# Shaping a miniprotein interface with alkyl hydroperoxide reductase

The target was alkyl hydroperoxide reductase from Persicobacter, possibly a single domain of it.

Target sequence: MESLSISLESITSIVKDHKLLLLLFYNNDCLGCTGRAIPFAHQLNQEFPELKVVGVHSNFGKRAAHNEQELLSIFRTAQAPFELFIDVDHQLYDALNCEGTPHWALFDVRGEQLLSVFGSQGNAQNRLLYFLEEYFQDV

Starting binder sequence: NPPPADENDPFVFQIDSLDEVTAWVEFMAEYMELSDELLRMLGEILRLFEAGDWRAFYAKQREFGRLFQRQ

A model of the two together, with the target as the first chain:
């Protein structure tokens, strides 16, 4: 069984053959996450082939996922739209200074953070989309 | 085109085109664990957007969000 854990040291290996890595920090009990952010992340994953999208379940006490079964419990066929990780004791969330869930963190192949955006409202998601559109604009 | 969504309402969000609402409805129906009632509401949300009934569209979104949160 492969580890579902994620750390800052994991970022460059996760981005692998893509140009950017998008982390969506979320929680299964967060309405803005499951009802808005996850659908939007799926759309970004489909729209930008050179973008790697992953979800990072931020564990907060009783609001935790401890294994793959719990992580996938919100999905009808236990199939996630993209790769998911567990942030044990919200360690990566804290390291990246996330402001709550959902939170978006974007990285390049060197592990440098390019963008950090809190929220699921239109201004947050539009800011992310605008950045990606400009980044992937060919010349 | 729908009027601006109430930014203070946690159960509604701005959707500016039929393509956007269709993509959202299709994702929710395909991936998320939803009751039969919630699935029917997704169809109603799409029909209300198509009809341009913006008051009912936002009201149905709100109803969906409240029920989705409790499931």
């Amino acid at each position: 069984m492969e580890s579902l854990s994620i750390s800052l040291e994991s970022i460059t290996s996760i981005v692998k053959d893509h140009k950017l890595l998008l982390l969506l920090f979320y929680n299964n009990d967060c309405l803005g996450c499951t009802g808005r952010a996850i659908p939007f992340a799926h759309q970004l994953n489909q729209e930008f082939p050179e973008l790697k999208v992953v979800g990072v379940h931020s564990n907060f006490g009783k609001r935790a996922a401890h294994n793959e079964q719990e992580l996938l419990s919100i999905f009808r066929t236990a199939q996630a739209p993209f790769e998911l990780f567990i942030d044990v004791d919200h360690q990566l969330y804290d390291a990246l200074n996330c402001e709550g869930t959902p939170h978006w963190a974007l990285f390049d192949v060197r592990g440098e953070q390019l963008l950090s955006v809190f929220g699921s409202q239109g201004n947050a998601q539009n800011r992310l989309l605008y950045f990606l559109e400009e980044y992937f604009q060919d010349v | 085109n729908p009027p601006p969504a109430d930014e203070n309402d946690p159960f509604v969000f701005q959707i500016d085109s039929l393509d956007e609402v269709t993509a959202w409805v299709e994702f929710m129906a395909e991936y998320m664990e939803l009751s039969d009632e919630l699935l029917r509401m997704l169809g109603e949300i799409l029909r209300l957007f198509e009809a341009g009934d913006w008051r009912a569209f936002y009201a149905k979104q709100r109803e969906f969000g409240r029920l989705f949160q409790r499931q």

Every structure and every effect on binding described here was a judgment drawn from computer modelling, and none was measured.

## The binder's third helix

Trial 1 put alanine in place of the binder's Arg70. Per the model, this probably left recognition of the target intact. Neither side chain made a steady contact with the target, so the long, charged arginine apparently had little to contribute there. The starting design remained the parent sequence, the best design so far, on which each new trial was built.

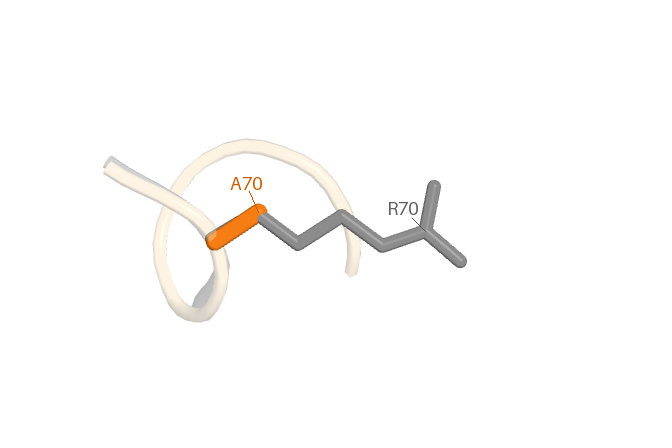
Alanine in place of Arg70, with no target residue near enough to draw; close-ups show the old side chain in gray, the new one in orange and target residues in blue. Each close-up shows one of several predicted models, with close polar atoms joined by dashes; the description keeps to bonds found in a majority of the models.

## The first helix and its flanking loops

Trial 2 combined leucine in place of the binder's Phe13 with tryptophan in place of Phe27. The predicted takeaway was that binding deteriorated sharply. Phe13, in a loop, had rested against the target's Arg36, while Phe27, on the first helix, had nestled among the target's Ile38, Pro39, His42 and Pro81. The variant could not be placed reliably on the target, and the trial could not separate the two mutations.

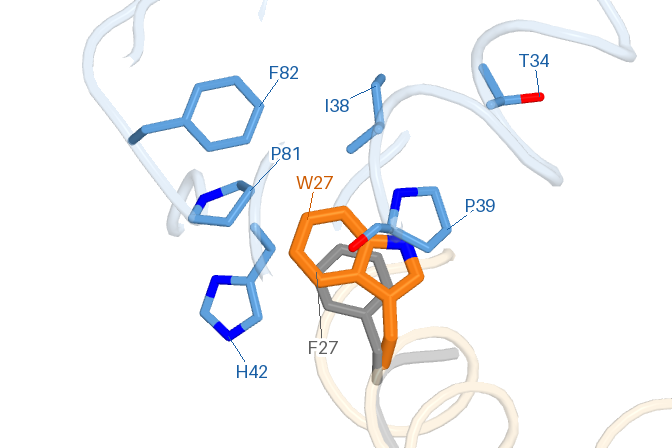
Tryptophan in place of Phe27, laid onto the earlier design's pose, near the target's Ile38, Pro39, His42 and Pro81.

Trial 3 used methionine in place of the binder's Phe27 and arginine in place of Tyr31. Against the parent sequence, predicted binding was far weaker. Tyr31 had packed against the target's His42, Ala80 and Pro81 and shared a main-chain hydrogen bond with its Arg76. No dependable bound arrangement emerged. Flat aromatic rings pack well against proline and histidine, so losing either ring, or both, may have been responsible.

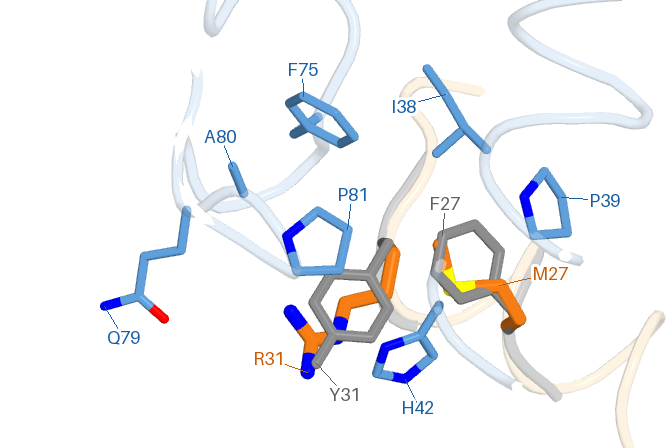
Methionine in place of Phe27 and arginine in place of Tyr31, near the target's Ile38, Pro39, His42, Ala80 and Pro81.

The trial 4 variant was built with threonine in place of the binder's Ala23 and glutamine in place of Met32. It was modelled as a much weaker binder. Ala23 had lacked a steady target contact, whereas Met32, in the loop after the first helix, had lain against the target's Ile74 and Phe75. A polar amide plausibly suited those greasy residues poorly, but the variant's position on the target was uncertain and the threonine could also have mattered.

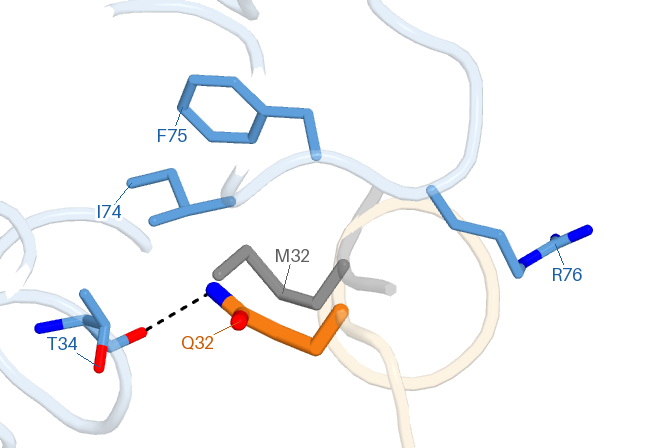
Glutamine in place of Met32, near the target's Thr34, Ile74, Phe75 and Arg76.

Trial 5 put valine in place of the binder's Glu30. According to the model, recognition of the target probably stayed much as it was. Glu30 had formed a hydrogen bond through its backbone to the target's Arg76, which valine only grazed. Neither that bond nor the negative charge seemed essential, and the parent sequence kept its glutamate.

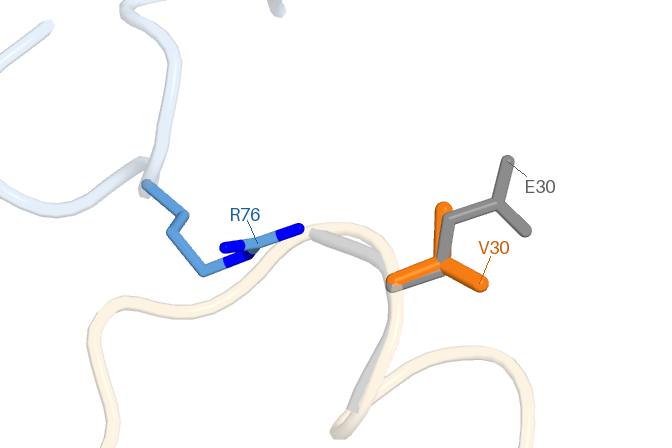
Valine in place of Glu30, beside the target's Arg76.

For trial 6, with valine in place of the binder's Phe27, the computed takeaway was a large loss of binding. Valine still reached the target's Pro39 and His42, but no longer Ile38 or Pro81. Elsewhere, the binder's Ala23 came to rest on the target's Gln43, and its Met28 on the target's Gly35 and Pro39. These additions evidently did not compensate for a short, branched side chain covering less of the patch than the ring had.

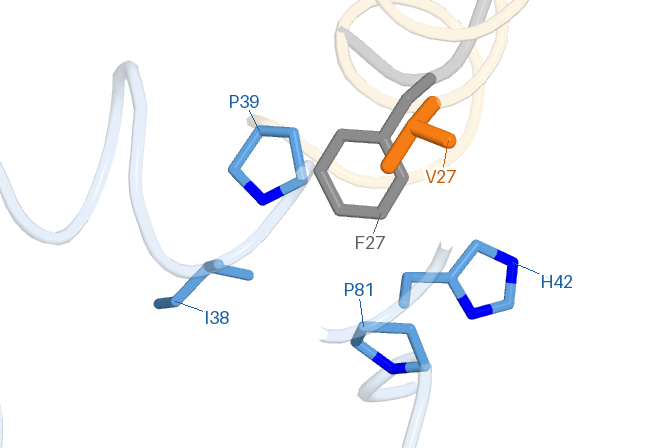
Valine in place of Phe27, with the target's Ile38, Pro39, His42 and Pro81.

Trial 7 paired tyrosine in place of the binder's Val12 with aspartate in place of Tyr31. Relative to the parent sequence, expected binding was far weaker. Val12 had hydrogen-bonded through its backbone to the target's Arg36, and the variant had no trustworthy binding position. A small, charged aspartate seemed ill-suited to covering the target's Ala80 and Pro81, though the added bulk at binder position 12 could have shared the blame.

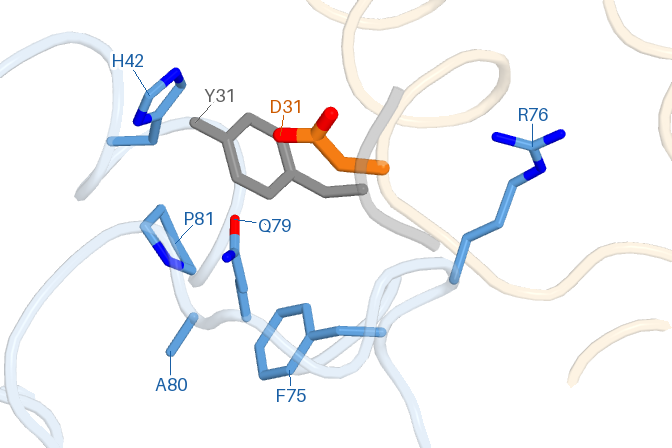
Aspartate in place of Tyr31, near the target's His42, Arg76, Ala80 and Pro81.

The trial 8 variant carried serine in place of the binder's Ala29. It was predicted to bind about as well as the parent sequence. Both residues merely brushed the target's Arg76, so the added hydroxyl apparently found no useful partner on the target.

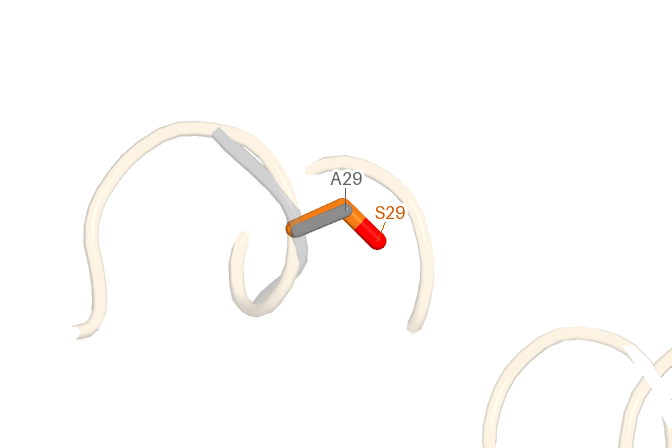
Serine in place of Ala29, with no target residue near enough to draw.

Trial 9 put methionine in place of the same Ala29. Per the model, this probably made little difference to recognition. The longer, nonpolar side chain also only skimmed the target's Arg76. Such tolerance of both polarity and size suggested a position at the margin of the interface, and neither mutation was kept.

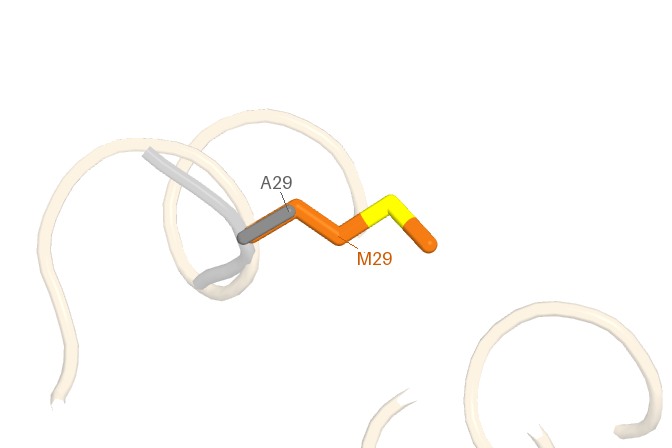
Methionine in place of Ala29, with no target residue near enough to draw.

Trial 10 combined serine in place of the binder's Tyr31 with phenylalanine in place of Met32. The predicted takeaway was a steep decline in binding, and no reliable complex was modelled. Phenylalanine kept a nonpolar group for the target's Ile74 and Phe75, but serine was too small to imitate tyrosine's packing on its His42 and Pro81. Losing Tyr31 was a common thread with trials 3 and 7, although each involved a second mutation.

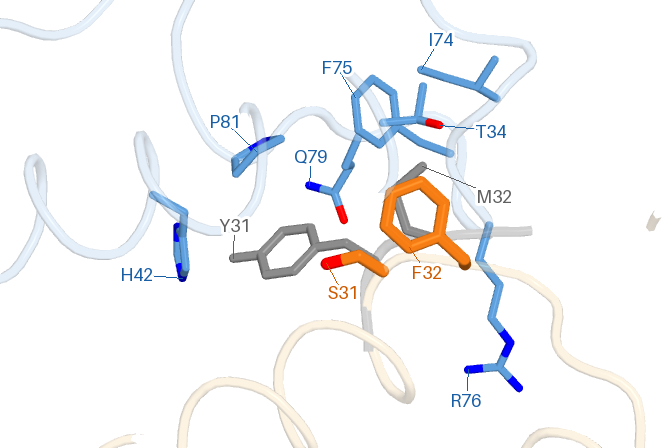
Serine in place of Tyr31 and phenylalanine in place of Met32, near the target's His42, Ile74, Phe75 and Pro81.

## Around the target's Leu31 and Pro39

Trial 11 put aspartate in place of Gln69, on the binder's third helix. Against the parent sequence, computed binding was about equivalent. Both side chains leaned on the target's Leu31, so the contact survived a shorter, charged residue. The mutation was not carried forward.

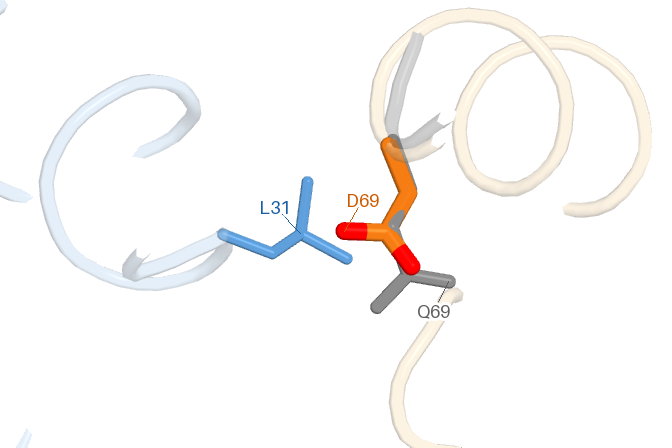
Aspartate in place of Gln69, beside the target's Leu31.

The trial 12 variant had only methionine in place of the binder's Phe27. It was modelled as a far weaker binder, with no dependable position on the target. This mutation was therefore sufficient for a loss like that in trial 3. Methionine is hydrophobic but flexible, which suggested that the target's Ile38, Pro39, His42 and Pro81 needed the shape of the ring as well as its nonpolar character.

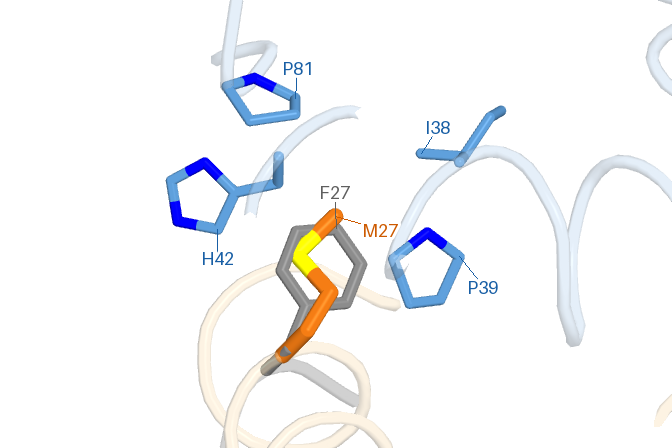
Methionine in place of Phe27, with the target's Ile38, Pro39, His42 and Pro81.

Trial 13 tested tryptophan in place of the binder's Phe27 on its own. Per the model, it probably impaired recognition severely. The bound arrangement was again uncertain, so aromatic character alone was not enough. With valine, methionine and tryptophan all faring poorly, the likeliest reading was that the site around the target's Pro39 closely matched the size and shape of phenylalanine.

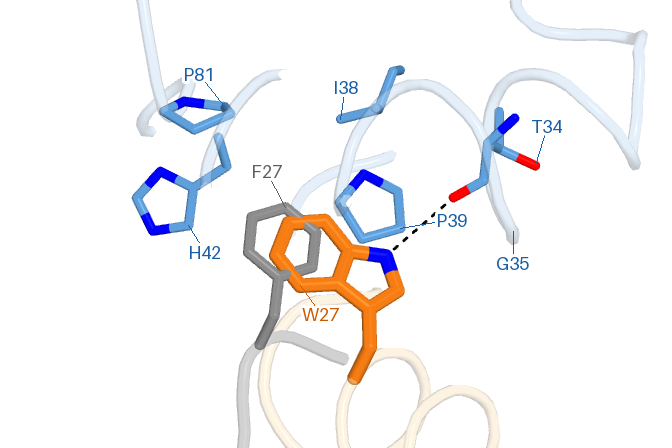
Tryptophan in place of Phe27, near the target's Gly35, Ile38, Pro39, His42 and Pro81.

Trial 14 joined glutamate in place of the binder's Met32 with asparagine in place of Phe68. The computed takeaway was that binding deteriorated greatly. Met32 had covered the target's Ile74 and Phe75, and Phe68, on the third helix, had covered its Leu31 and Thr34. The variant could not be positioned with any certainty. Both mutations put polar groups where nonpolar packing had been, and either could have caused the loss.

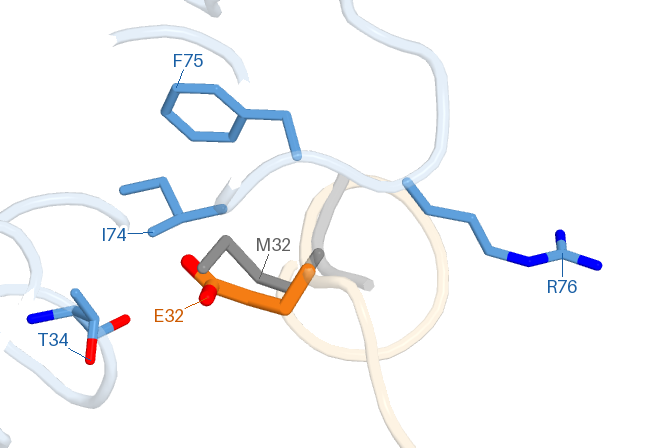
Glutamate in place of Met32, near the target's Thr34, Ile74, Phe75 and Arg76.

Trial 15 put tryptophan in place of the binder's Met28. Compared with the parent sequence, predicted binding was far weaker. Met28, on the first helix, had only lightly touched the target's Thr34, Gly35 and Pro39, so lost contacts hardly explained the result. No credible complex emerged, perhaps because the bulky indole had no room against that target helix.

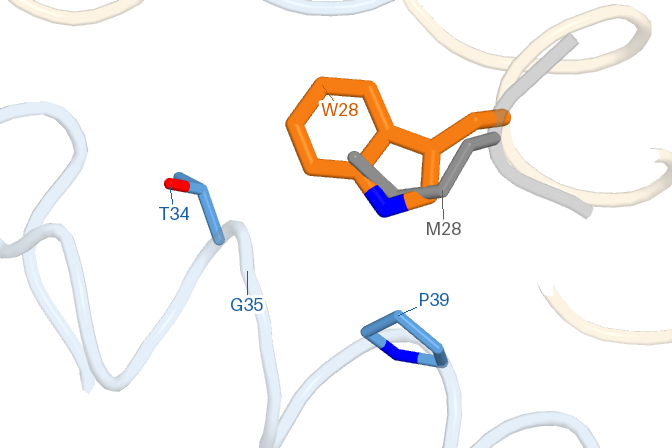
Tryptophan in place of Met28, with the target's Thr34, Gly35 and Pro39.

The trial 16 variant was built with isoleucine in place of the binder's Gln69. Its expected binding was neither clearly stronger nor weaker, and the parent sequence stayed unchanged. Isoleucine packed against the target's Leu31, as glutamine and aspartate had. That contact appeared largely indifferent to side-chain chemistry.

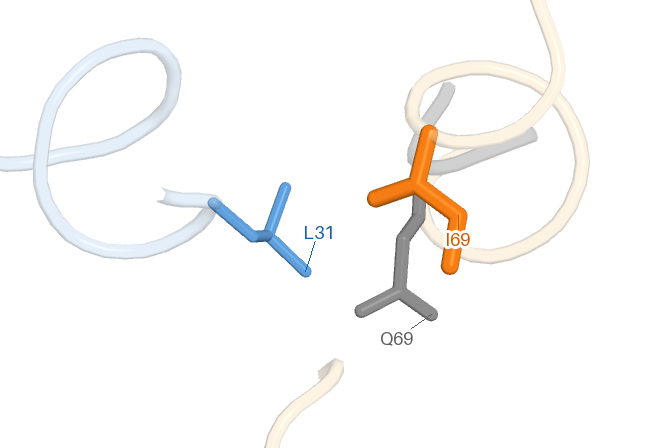
Isoleucine in place of Gln69, beside the target's Leu31.

## Around the target's Thr34, Phe75 and Arg76

Trial 17 put tyrosine in place of the binder's Met32. Per the model, this probably enhanced recognition of the target greatly. Tyrosine kept the packing on the target's Ile74 and Phe75, extended it to Thr34, and formed a hydrogen bond to the Thr34 backbone. The binder's Glu33 lost its main-chain hydrogen bond to the target's Ile74, but a ring carrying a hydroxyl apparently more than repaid that loss. Phenylalanine had been tried here only alongside the loss of Tyr31, so the hydroxyl's share remained unknown. This variant became the parent sequence.

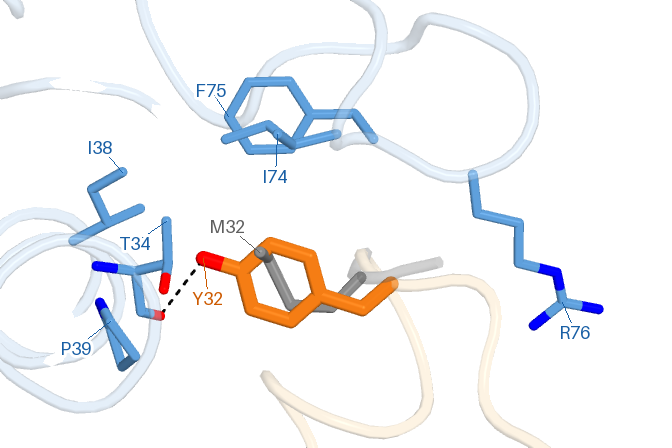
Tyrosine in place of Met32, near the target's Thr34, Ile74 and Phe75.

For trial 18, with tyrosine in place of the binder's Phe68, the predicted takeaway was that binding held steady. The ring stayed on the target's Leu31, reached Gly35, and exchanged packing on Thr34 for a hydrogen bond to it. The binder's Met28 also settled on the target's Gly35, while its Tyr31 gained the target's Phe75 but left His42 and Ala80. Gains and losses may have cancelled, and the mutation was not kept.

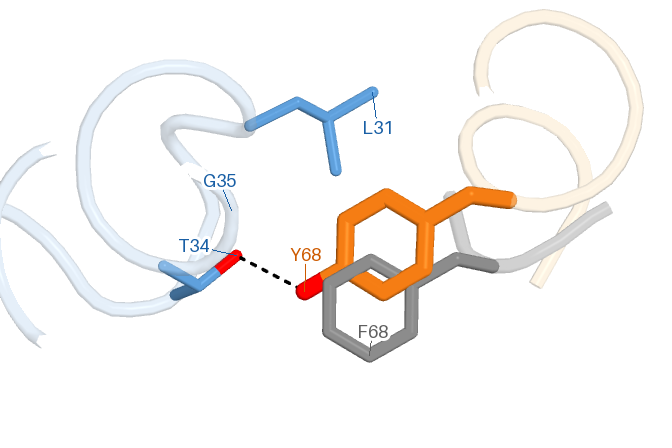
Tyrosine in place of Phe68, with the target's Leu31, Thr34 and Gly35.

Trial 19 combined proline in place of the binder's Glu33 with asparagine in place of Gly65. Against the parent sequence, predicted binding was stronger. Proline packed on the target's Arg76, which glutamate had only grazed in the parent sequence, and may have stiffened the loop. Asparagine, like glycine, scarcely touched the target's Leu31. Farther away, the binder's Phe13 gained packing on the target's Leu31 and Gly32, and its Gln14 made a backbone hydrogen bond to the target's Arg36. Neither mutation could be credited alone, and both were kept.

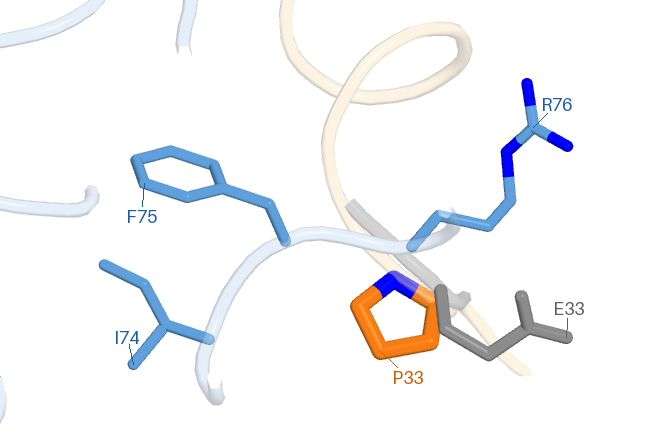
Proline in place of Glu33, near the target's Ile74, Phe75 and Arg76.

## What the target wanted from a binder

The best design came from trial 19. It differed from the start by Tyr32, Pro33 and Asn65, and was predicted to bind far better, with a confidently modelled interface.

Final binder sequence: NPPPADENDPFVFQIDSLDEVTAWVEFMAEYYPLSDELLRMLGEILRLFEAGDWRAFYAKQREFNRLFQRQ

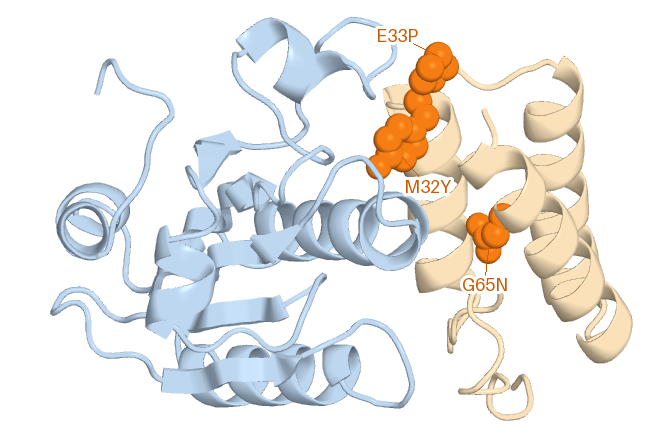
The whole final complex, with the target in pale blue, the binder in pale orange and the side chains that differ from the start as orange spheres.

The predictions favored aromatic side chains fitted to particular sites. The clearest cases were the binder's Phe27, against the target's Ile38, Pro39, His42 and Pro81, and its Tyr32, which packed on the target's Ile74 and Phe75 and hydrogen-bonded to the Thr34 backbone. On evidence from paired mutations, they also favored keeping the binder's Tyr31 against the target's His42 and Pro81, and adding Pro33 together with Asn65. Binder position 68 accepted phenylalanine or tyrosine over the target's Leu31.

The binder's Trp24, against the target's Gly35 and Pro39, and its Phe13, against the target's Leu31 and Arg36, also helped form the modelled interface, though neither was tested alone. Binder positions 29, 30, 69 and 70 tolerated the mutations tried without clear benefit.

The predictions argued against valine, methionine or tryptophan at binder position 27 and against tryptophan at 28. More tentatively, because these came only in pairs, they disfavored nonaromatic polar or charged side chains at 31, 32 and 68.